Researcher: The target is a bacterial MerR family transcriptional regulator: MTKQQHRIEITTLCRHYQVERTFFSLLSDIGLIETITIQDSLYVDETDIRLIDKIIRLHRELNINPEGIDVIINLLDRIDDLEQQLTASQNRLGLYENN

The starting nanobody, numbered sequentially along its chain, is: QVKLEESGGGLVQAGRSLRLSCAASEHLSSFDVMGWFRQAPGKERESVAVINTSDGRTSYADSVKGRFTISRDNAKKTLYLQMNSLKPEDTAVYYCAAINVFPDIEVSWGQGTQVTVSS

The predicted pose of the binder on its target:
């Protein structure tokens, strides 16, 4: 499936989390998230919402700067999270299969 | 439930050093991140230093960079914070924290140890 079909506009996230657009620009600049520009609007992939939520909670609840958030969250941890989501989805499918 | 016990705090004159220790009831690699946080009177608790237990990367608050060093001894299940060139603004209760980020954020806190820096 193409990832372009499951995008969320940054302005929606800004309203939901009560943060400025510059927060997401900073996260993109340091490589914690990926954004895409479509017709002058910024979007993120829906699959990154769990990661974005964690980043915002680390920032707000623990008062950790972006460098520290990068130390806490790295590519290997994100891959592990996606693998856990995949495993959960596969287990749900297994409950429906007559094997 | 992990138990975290801080020690090494106290009253110290500006310019001097302290080393904080945090003894954990579990191996440190049981957590994604270990860290030191502090809360001064009337302020929110803030991150001081964190260490990623898987790759050993560290990060520091700007206010302590070059003066504080986080380290660990896995065999002793102990986290350390070496605090050099202490300033009155470093006065706070210092907390050890064990943090899991995946699948959900969970934080275990120690009870804290007071550090008071006099001018």
């Amino acid at each position: 499936m193409t990832k372009q079909q499951h995008r969320i506009e940054i302005t929606t996230l800004c309203r939901h989390y009560q943060v400025e657009r510059t927060f997401f620009s900073l996260l993109s600049d340091i490589g914690l998230i990926e954004t895409i520009t479509i017709q002058d609007s910024l979007y993120v992939d829906e699959t990154d919402i769990r990661l974005i939520d964690k980043i915002i909670r680390l920032h707000r609840e623990l008062n950790i700067n972006p460098e520290g958030i990068d130390v806490i969250i790295n590519l290997l941890d994100r891959i592990d999270d996606l693998e856990q989501q995949l495993t959960a989805s596969q287990n749900r499918l297994g409950l429906y299969e007559n094997n | 439930q992990v138990k975290l016990e801080e020690s090494g705090g106290g009253l110290v004159q500006a310019g001097r050093s302290l080393r904080l220790s945090c003894a954990a009831s579990e191996h440190l690699s049981s957590f994604d991140v270990m860290g030191w946080f502090r809360q001064a009177p009337g302020k929110e608790r803030e991150s001081v230093a964190v260490i990623n237990t898987s790759d050993g990367r560290t990060s520091y608050a700007d206010s302590v960079k070059g003066r504080f060093t986080i380290s660990r001894d896995n065999a002793k299940k102990t986290l350390y914070l070496q605090m050099n060139s202490l300033k009155p603004e470093d006065t706070a209760v210092y907390y050890c924290a064990a943090i899991n980020v995946f699948p959900d954020i969970e934080v275990s806190w120690g009870q804290g140890t007071q550090v008071t820096v006099s001018s």

Modeller: Every structure and binding change here is a computed prediction, not a measurement.

Researcher: In the first trial, does binding get worse or better with Val50Leu in CDR2?

Modeller: Most likely neither, so the starting design remains the running best. Valine rests against target Val71, while the longer leucine reaches target Ile64 and Gly68. Binder Val33 and Ser59 lose contacts as others form, which suggests an even trade.

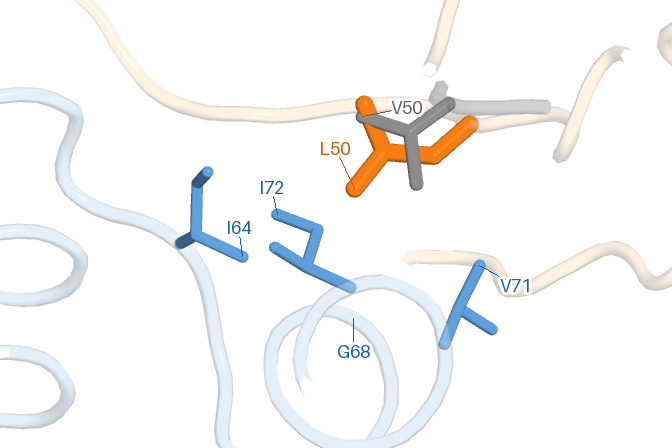
Val50Leu near target Ile64, Gly68 and Val71, with the old side chain gray, the new one orange and target residues blue. These views use one predicted model apiece and draw its polar contacts as dashes; the discussion ignores those that don't recur across predictions.

Researcher: Is binding preserved, improved or reduced following Arg57Ile in CDR2 with Val101Ile and Phe102Tyr in CDR3?

Modeller: Preserved, in the prediction, and none is carried forward. The pose shifts. Binder position 57 trades its salt bridge with target Asp70 for contact with Arg78. Position 101 trades a backbone hydrogen bond to target Lys54 for packing against Leu76, and position 102 leaves target Arg78 to graze Lys54 and Ile79. New packing may offset the lost polar bonds.

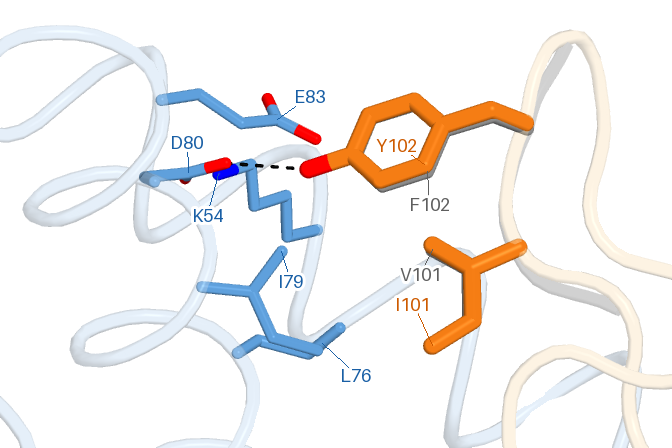
Phe102Tyr and Val101Ile near target Lys54, Leu76 and Ile79, with the old binder laid onto the new pose.

Researcher: Would you keep or drop Val33Leu in CDR1 with Thr58Pro and Ser59Asp in CDR2?

Modeller: Drop it; predicted binding suffers. No reliable pose emerges. Beforehand, binder Val33 touches target Ile72, Thr58 skims target Val71, and Ser59 lies against target Glu67 and Val71. Aspartate might repel that glutamate, or proline strain the backbone, but the effects cannot be separated.

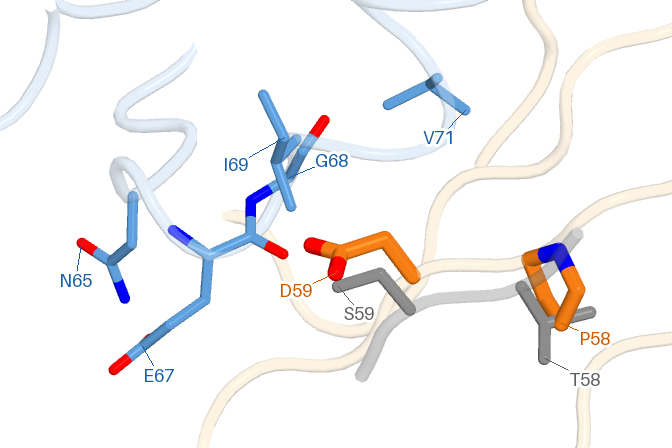
Ser59Asp and Thr58Pro near target Glu67, Gly68 and Val71.

Researcher: Does binding get worse or better with Ile105Ala in CDR3?

Modeller: Worse, most likely. Isoleucine nestles against Lys54, Arg57 and Leu58 on a target helix, and with alanine the binder's placement becomes uncertain. A methyl group is probably too small to cover the leucine and the hydrocarbon stems of those basic residues.

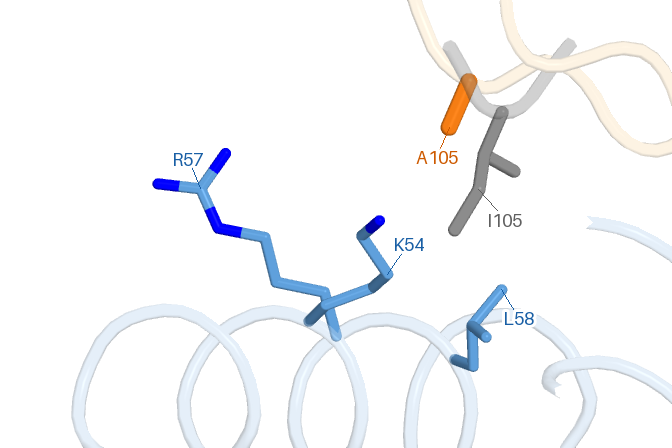
Ile105Ala beside target Lys54, Arg57 and Leu58.

Researcher: Is binding preserved, improved or reduced following Phe102Arg?

Modeller: It is predicted to be preserved. Phenylalanine leans on target Arg78, whereas the new arginine finds no lasting partner. The ring apparently contributes little in this design.

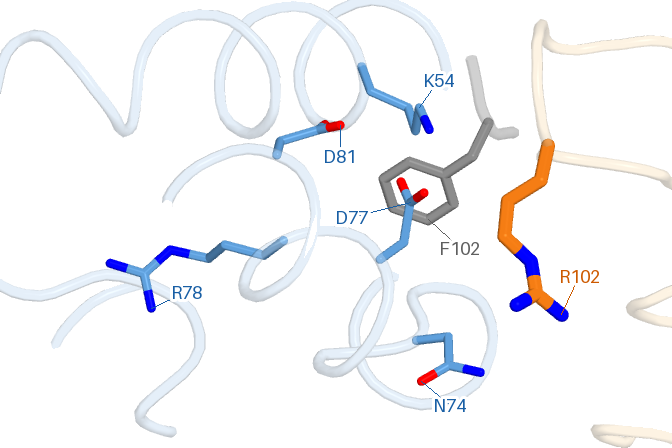
Phe102Arg near target Asp77, Arg78 and Asp81.

Researcher: Would you keep Phe102His or drop it?

Modeller: Either way; modelled binding hardly shifts, so phenylalanine stays. Histidine leaves target Arg78 to touch Ile79 and hydrogen-bond to Glu83. Such a bond may gain little when it replaces bonds to water.

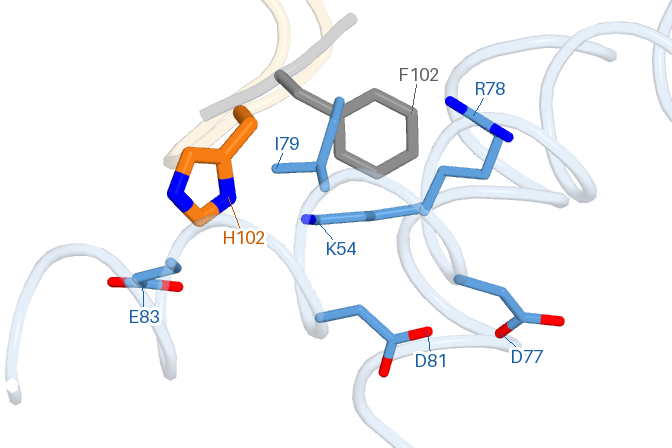
Phe102His near target Arg78, Ile79 and Glu83.

Researcher: Is binding worse or better with Ile105Tyr?

Modeller: Most likely neither. Tyrosine keeps target Arg57 and Leu58 covered, gives up Lys54 and hydrogen-bonds to Glu61, while binder Ser47 loses its backbone bond to target Asn63. Taken with alanine, this suggests that position 105 needs bulk more than an exact shape. Isoleucine stays.

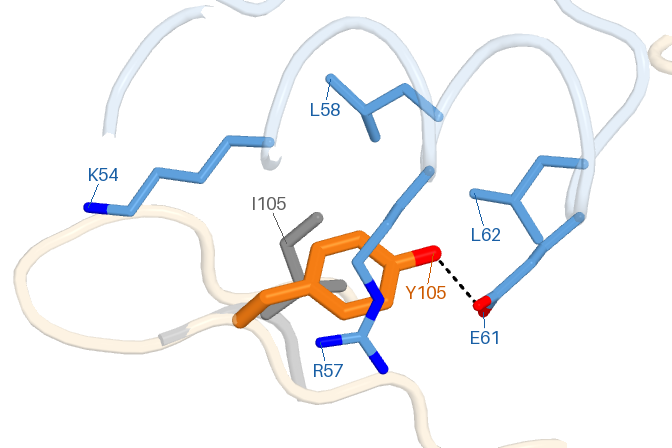
Ile105Tyr beside target Arg57, Leu58 and Glu61.

Researcher: Is binding preserved, improved or reduced following Phe102Gly?

Modeller: Preserved, as computed. The contact with target Arg78 disappears along with the side chain, again suggesting that the ring is dispensable here. The running best is still the starting design.

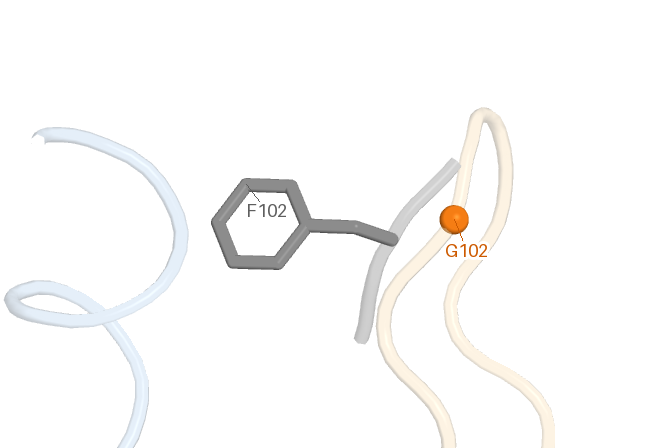
Phe102Gly, with the old binder laid onto the new pose and no target residue near enough to draw.

Researcher: Would you keep or drop Val107Leu in CDR3?

Modeller: Keep it; predicted binding improves, making this the running best. Valine touches only target Leu62, whereas leucine also reaches Glu61. Its extra carbon plausibly fills out the packing at this helix end. Binder Ser47 and Arg57 also gain hydrogen bonds to the target backbone, at Leu62 and Asp70 respectively.

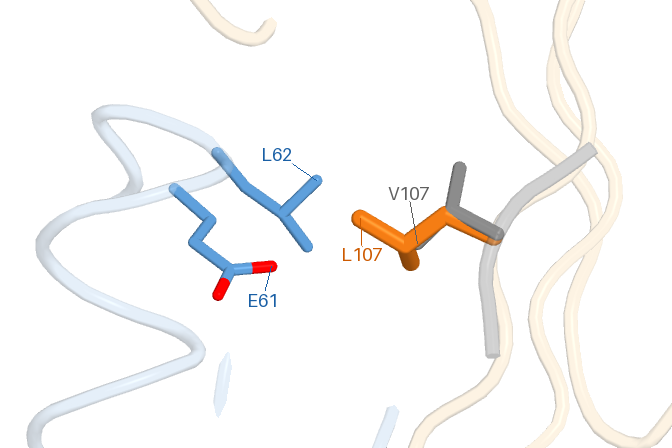
Val107Leu beside target Glu61 and Leu62.

Researcher: On that design, does binding get worse or better with Ile51Leu, Ser54Val and Arg57Ala in CDR2?

Modeller: Worse, most likely. The pose shifts, and alanine loses arginine's salt bridge and hydrogen bond with target Asp70. Valine swaps serine's hydrogen bond to target Asp77 for contact with Leu75, while binder position 51 loses its faint touch on target Val71. The lost polar bonds are a plausible cause, though no substitution is isolated.

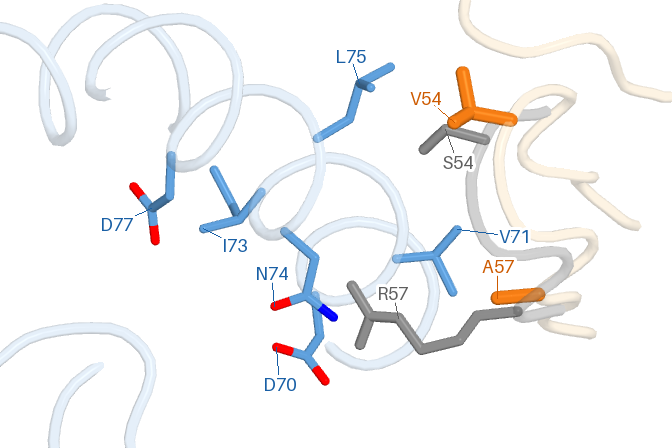
Arg57Ala and Ser54Val near target Asp70, Val71, Leu75 and Asp77.

Researcher: Is binding preserved, improved or reduced following Arg57Tyr alone?

Modeller: Greatly reduced, in the prediction, with no dependable pose. Arginine pairs with target Asp70 and lies against Val71, and a rigid, neutral ring cannot reproduce that salt bridge. Charge may not be everything, since isoleucine is tolerated here in the earlier combination with a shifted pose.

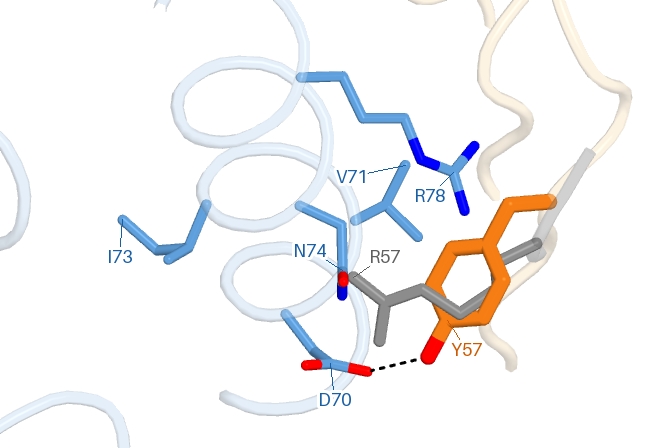
Arg57Tyr near target Asp70 and Val71.

Researcher: Would you keep Ser59Tyr or drop it?

Modeller: Keep it; binding is expected to improve, and it joins Leu107 in the running best. Serine at this stage touches only target Val71. Tyrosine spreads across target Ile64, Asn65, Glu67, Gly68 and Val71 and hydrogen-bonds to Asn65. A broad ring with a polar tip seems well suited to this partly polar junction of loop and helix.

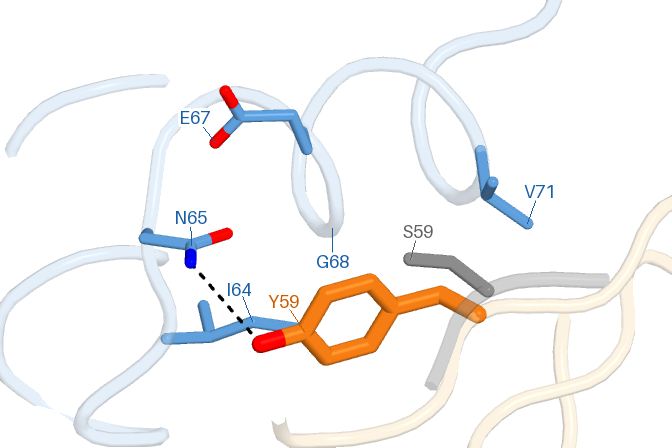
Ser59Tyr beside target Ile64, Asn65, Glu67, Gly68 and Val71.

Researcher: Does binding get worse or better with Phe31Tyr in CDR1?

Modeller: Most likely neither. Neither ring keeps contact with the target, so the added hydroxyl presumably has nothing to engage. Phenylalanine stays.

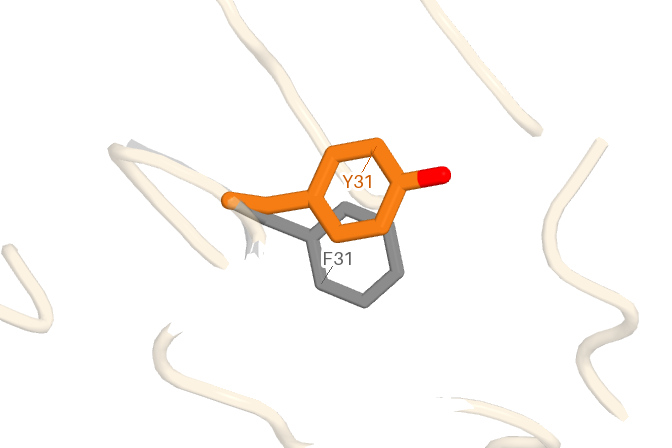
Phe31Tyr, with no target residue near enough to draw.

Researcher: Is binding preserved, improved or reduced following Ser54Thr?

Modeller: Preserved, as modelled, so serine stays. In the running best it hydrogen-bonds to target Asn74, while threonine only brushes Asn74 and Asp77. That bond appears to matter little.

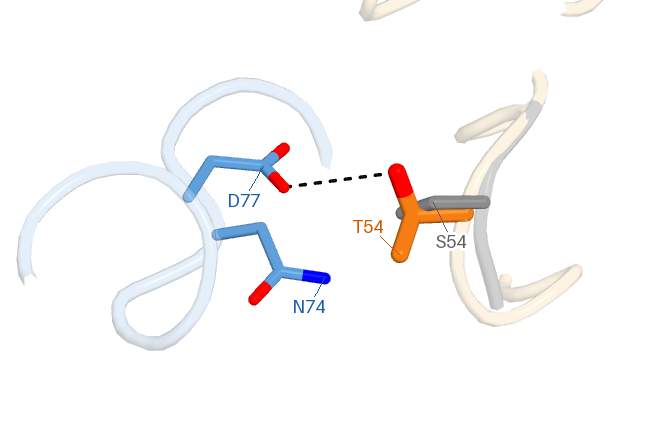
Ser54Thr near target Asn74 and Asp77.

Researcher: Would you keep Phe102Met or drop it?

Modeller: Drop it; computed binding suffers. Phenylalanine now sits among target Lys54, Ile73, Asp77, Arg78 and Asp81, whereas flexible methionine just grazes Lys54. Binder Arg57 also loses its bond to the backbone of target Asp70. The ring is more engaged than in the starting design, which may explain why even glycine is tolerated there but methionine is costly here.

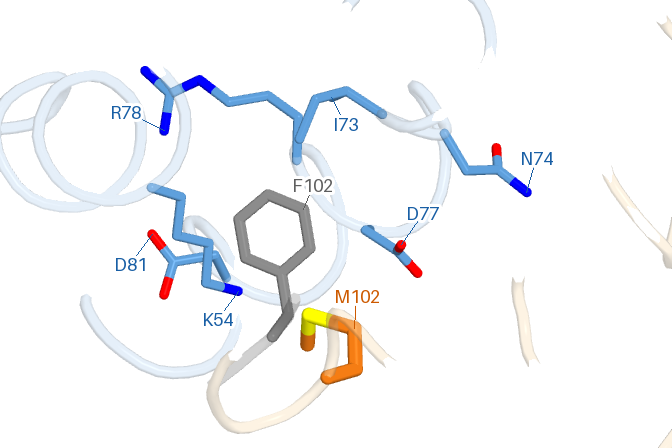
Phe102Met among target Lys54, Ile73, Asp77, Arg78 and Asp81.

Researcher: Is binding worse or better with Val33Leu, Asn52Tyr and Tyr59Val, across CDR1 and CDR2?

Modeller: Far worse, most likely. The binder cannot be placed with confidence. The substitutions remove Tyr59's broad contact and the Asn52 side chain, which bonds to the backbone of target Val71, while leucine may crowd target Ile72. Any of these could contribute.

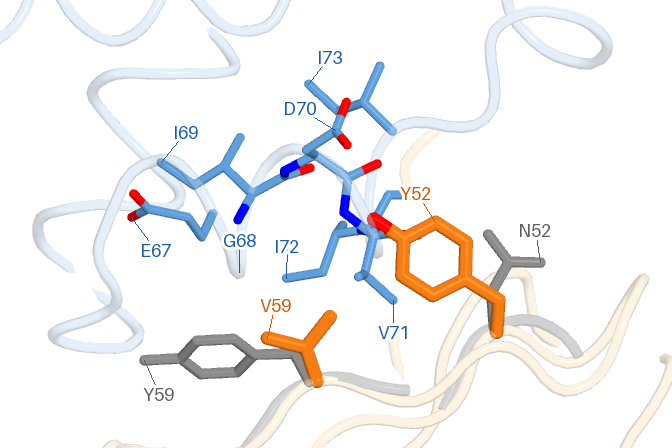
Tyr59Val and Asn52Tyr near target Glu67, Gly68 and Val71, with the variant laid onto the earlier pose.

Researcher: Is binding preserved, improved or reduced following Leu28Thr and Val33Ala in CDR1 with Val101Ser in CDR3?

Modeller: Improved, in the prediction, so all three enter the running best. Serine retains valine's backbone bond to target Lys54, touches Ile73, and adds hydrogen bonds to Asp77 and the Asn74 backbone. Alanine still meets target Ile72, and binder position 28 has no stable contact before or after. Binder Asp32 also exchanges its closeness to the like-charged target Asp77 for a hydrogen bond to Asn74. Better polar matching may explain the gain, but no single substitution can take the credit.

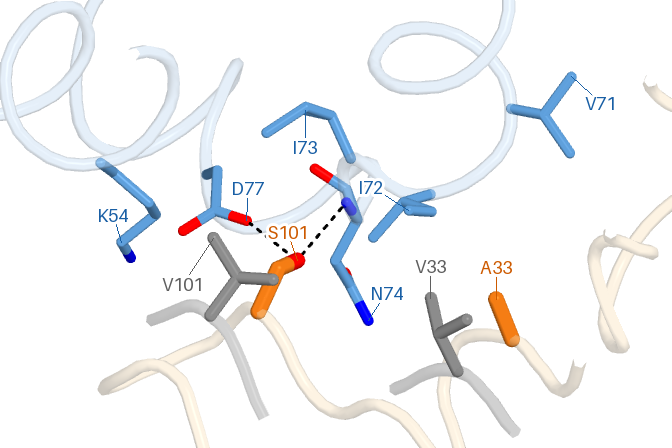
Val101Ser and Val33Ala near target Lys54, Ile72, Ile73, Asn74 and Asp77.

Researcher: Which design is best overall?

Modeller: The one carrying Leu28Thr, Val33Ala, Ser59Tyr, Val101Ser and Val107Leu. It has a confidently modelled interface and is predicted to bind far better than the start: QVKLEESGGGLVQAGRSLRLSCAASEHTSSFDAMGWFRQAPGKERESVAVINTSDGRTYYADSVKGRFTISRDNAKKTLYLQMNSLKPEDTAVYYCAAINSFPDIELSWGQGTQVTVSS

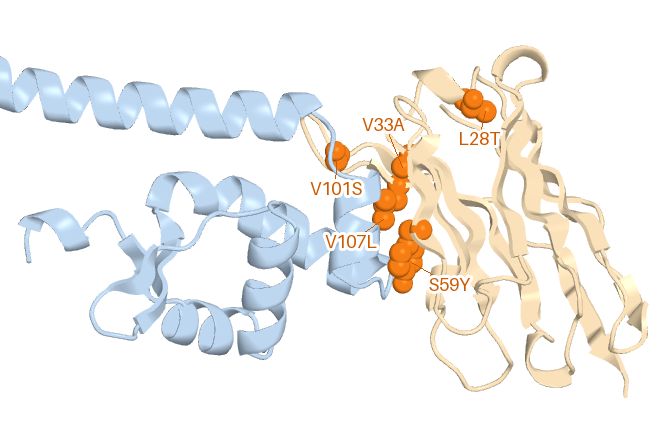
The whole final complex, with the target pale blue, the binder pale orange and the substituted side chains as orange spheres.

Researcher: What does this target want from a binder?

Modeller: The predictions favor hydrophobic cover over target Leu58 and Leu62: a bulky side chain at binder position 105 and leucine at 107, backed by framework Phe37 and Trp109. In CDR2 they favor tyrosine at 59, lying between target Ile64 and Val71, and arginine at 57, paired with target Asp70, while binder Asn52 bonds to the target backbone.

Around target Asn74 and Asp77 they favor hydrogen-bonding partners such as binder Ser101, with a small residue at 33 against target Ile72, though those choices are supported only in combination.

They argue against alanine at 105, tyrosine at 57, and methionine in place of Phe102 once that ring is well packed. Leucine at 33, and aspartate or valine at 59, are suspect but appear only alongside other substitutions. An added hydrogen bond does not by itself ensure a predicted gain; the single substitutions that help extend the packing while keeping the residue's existing contact.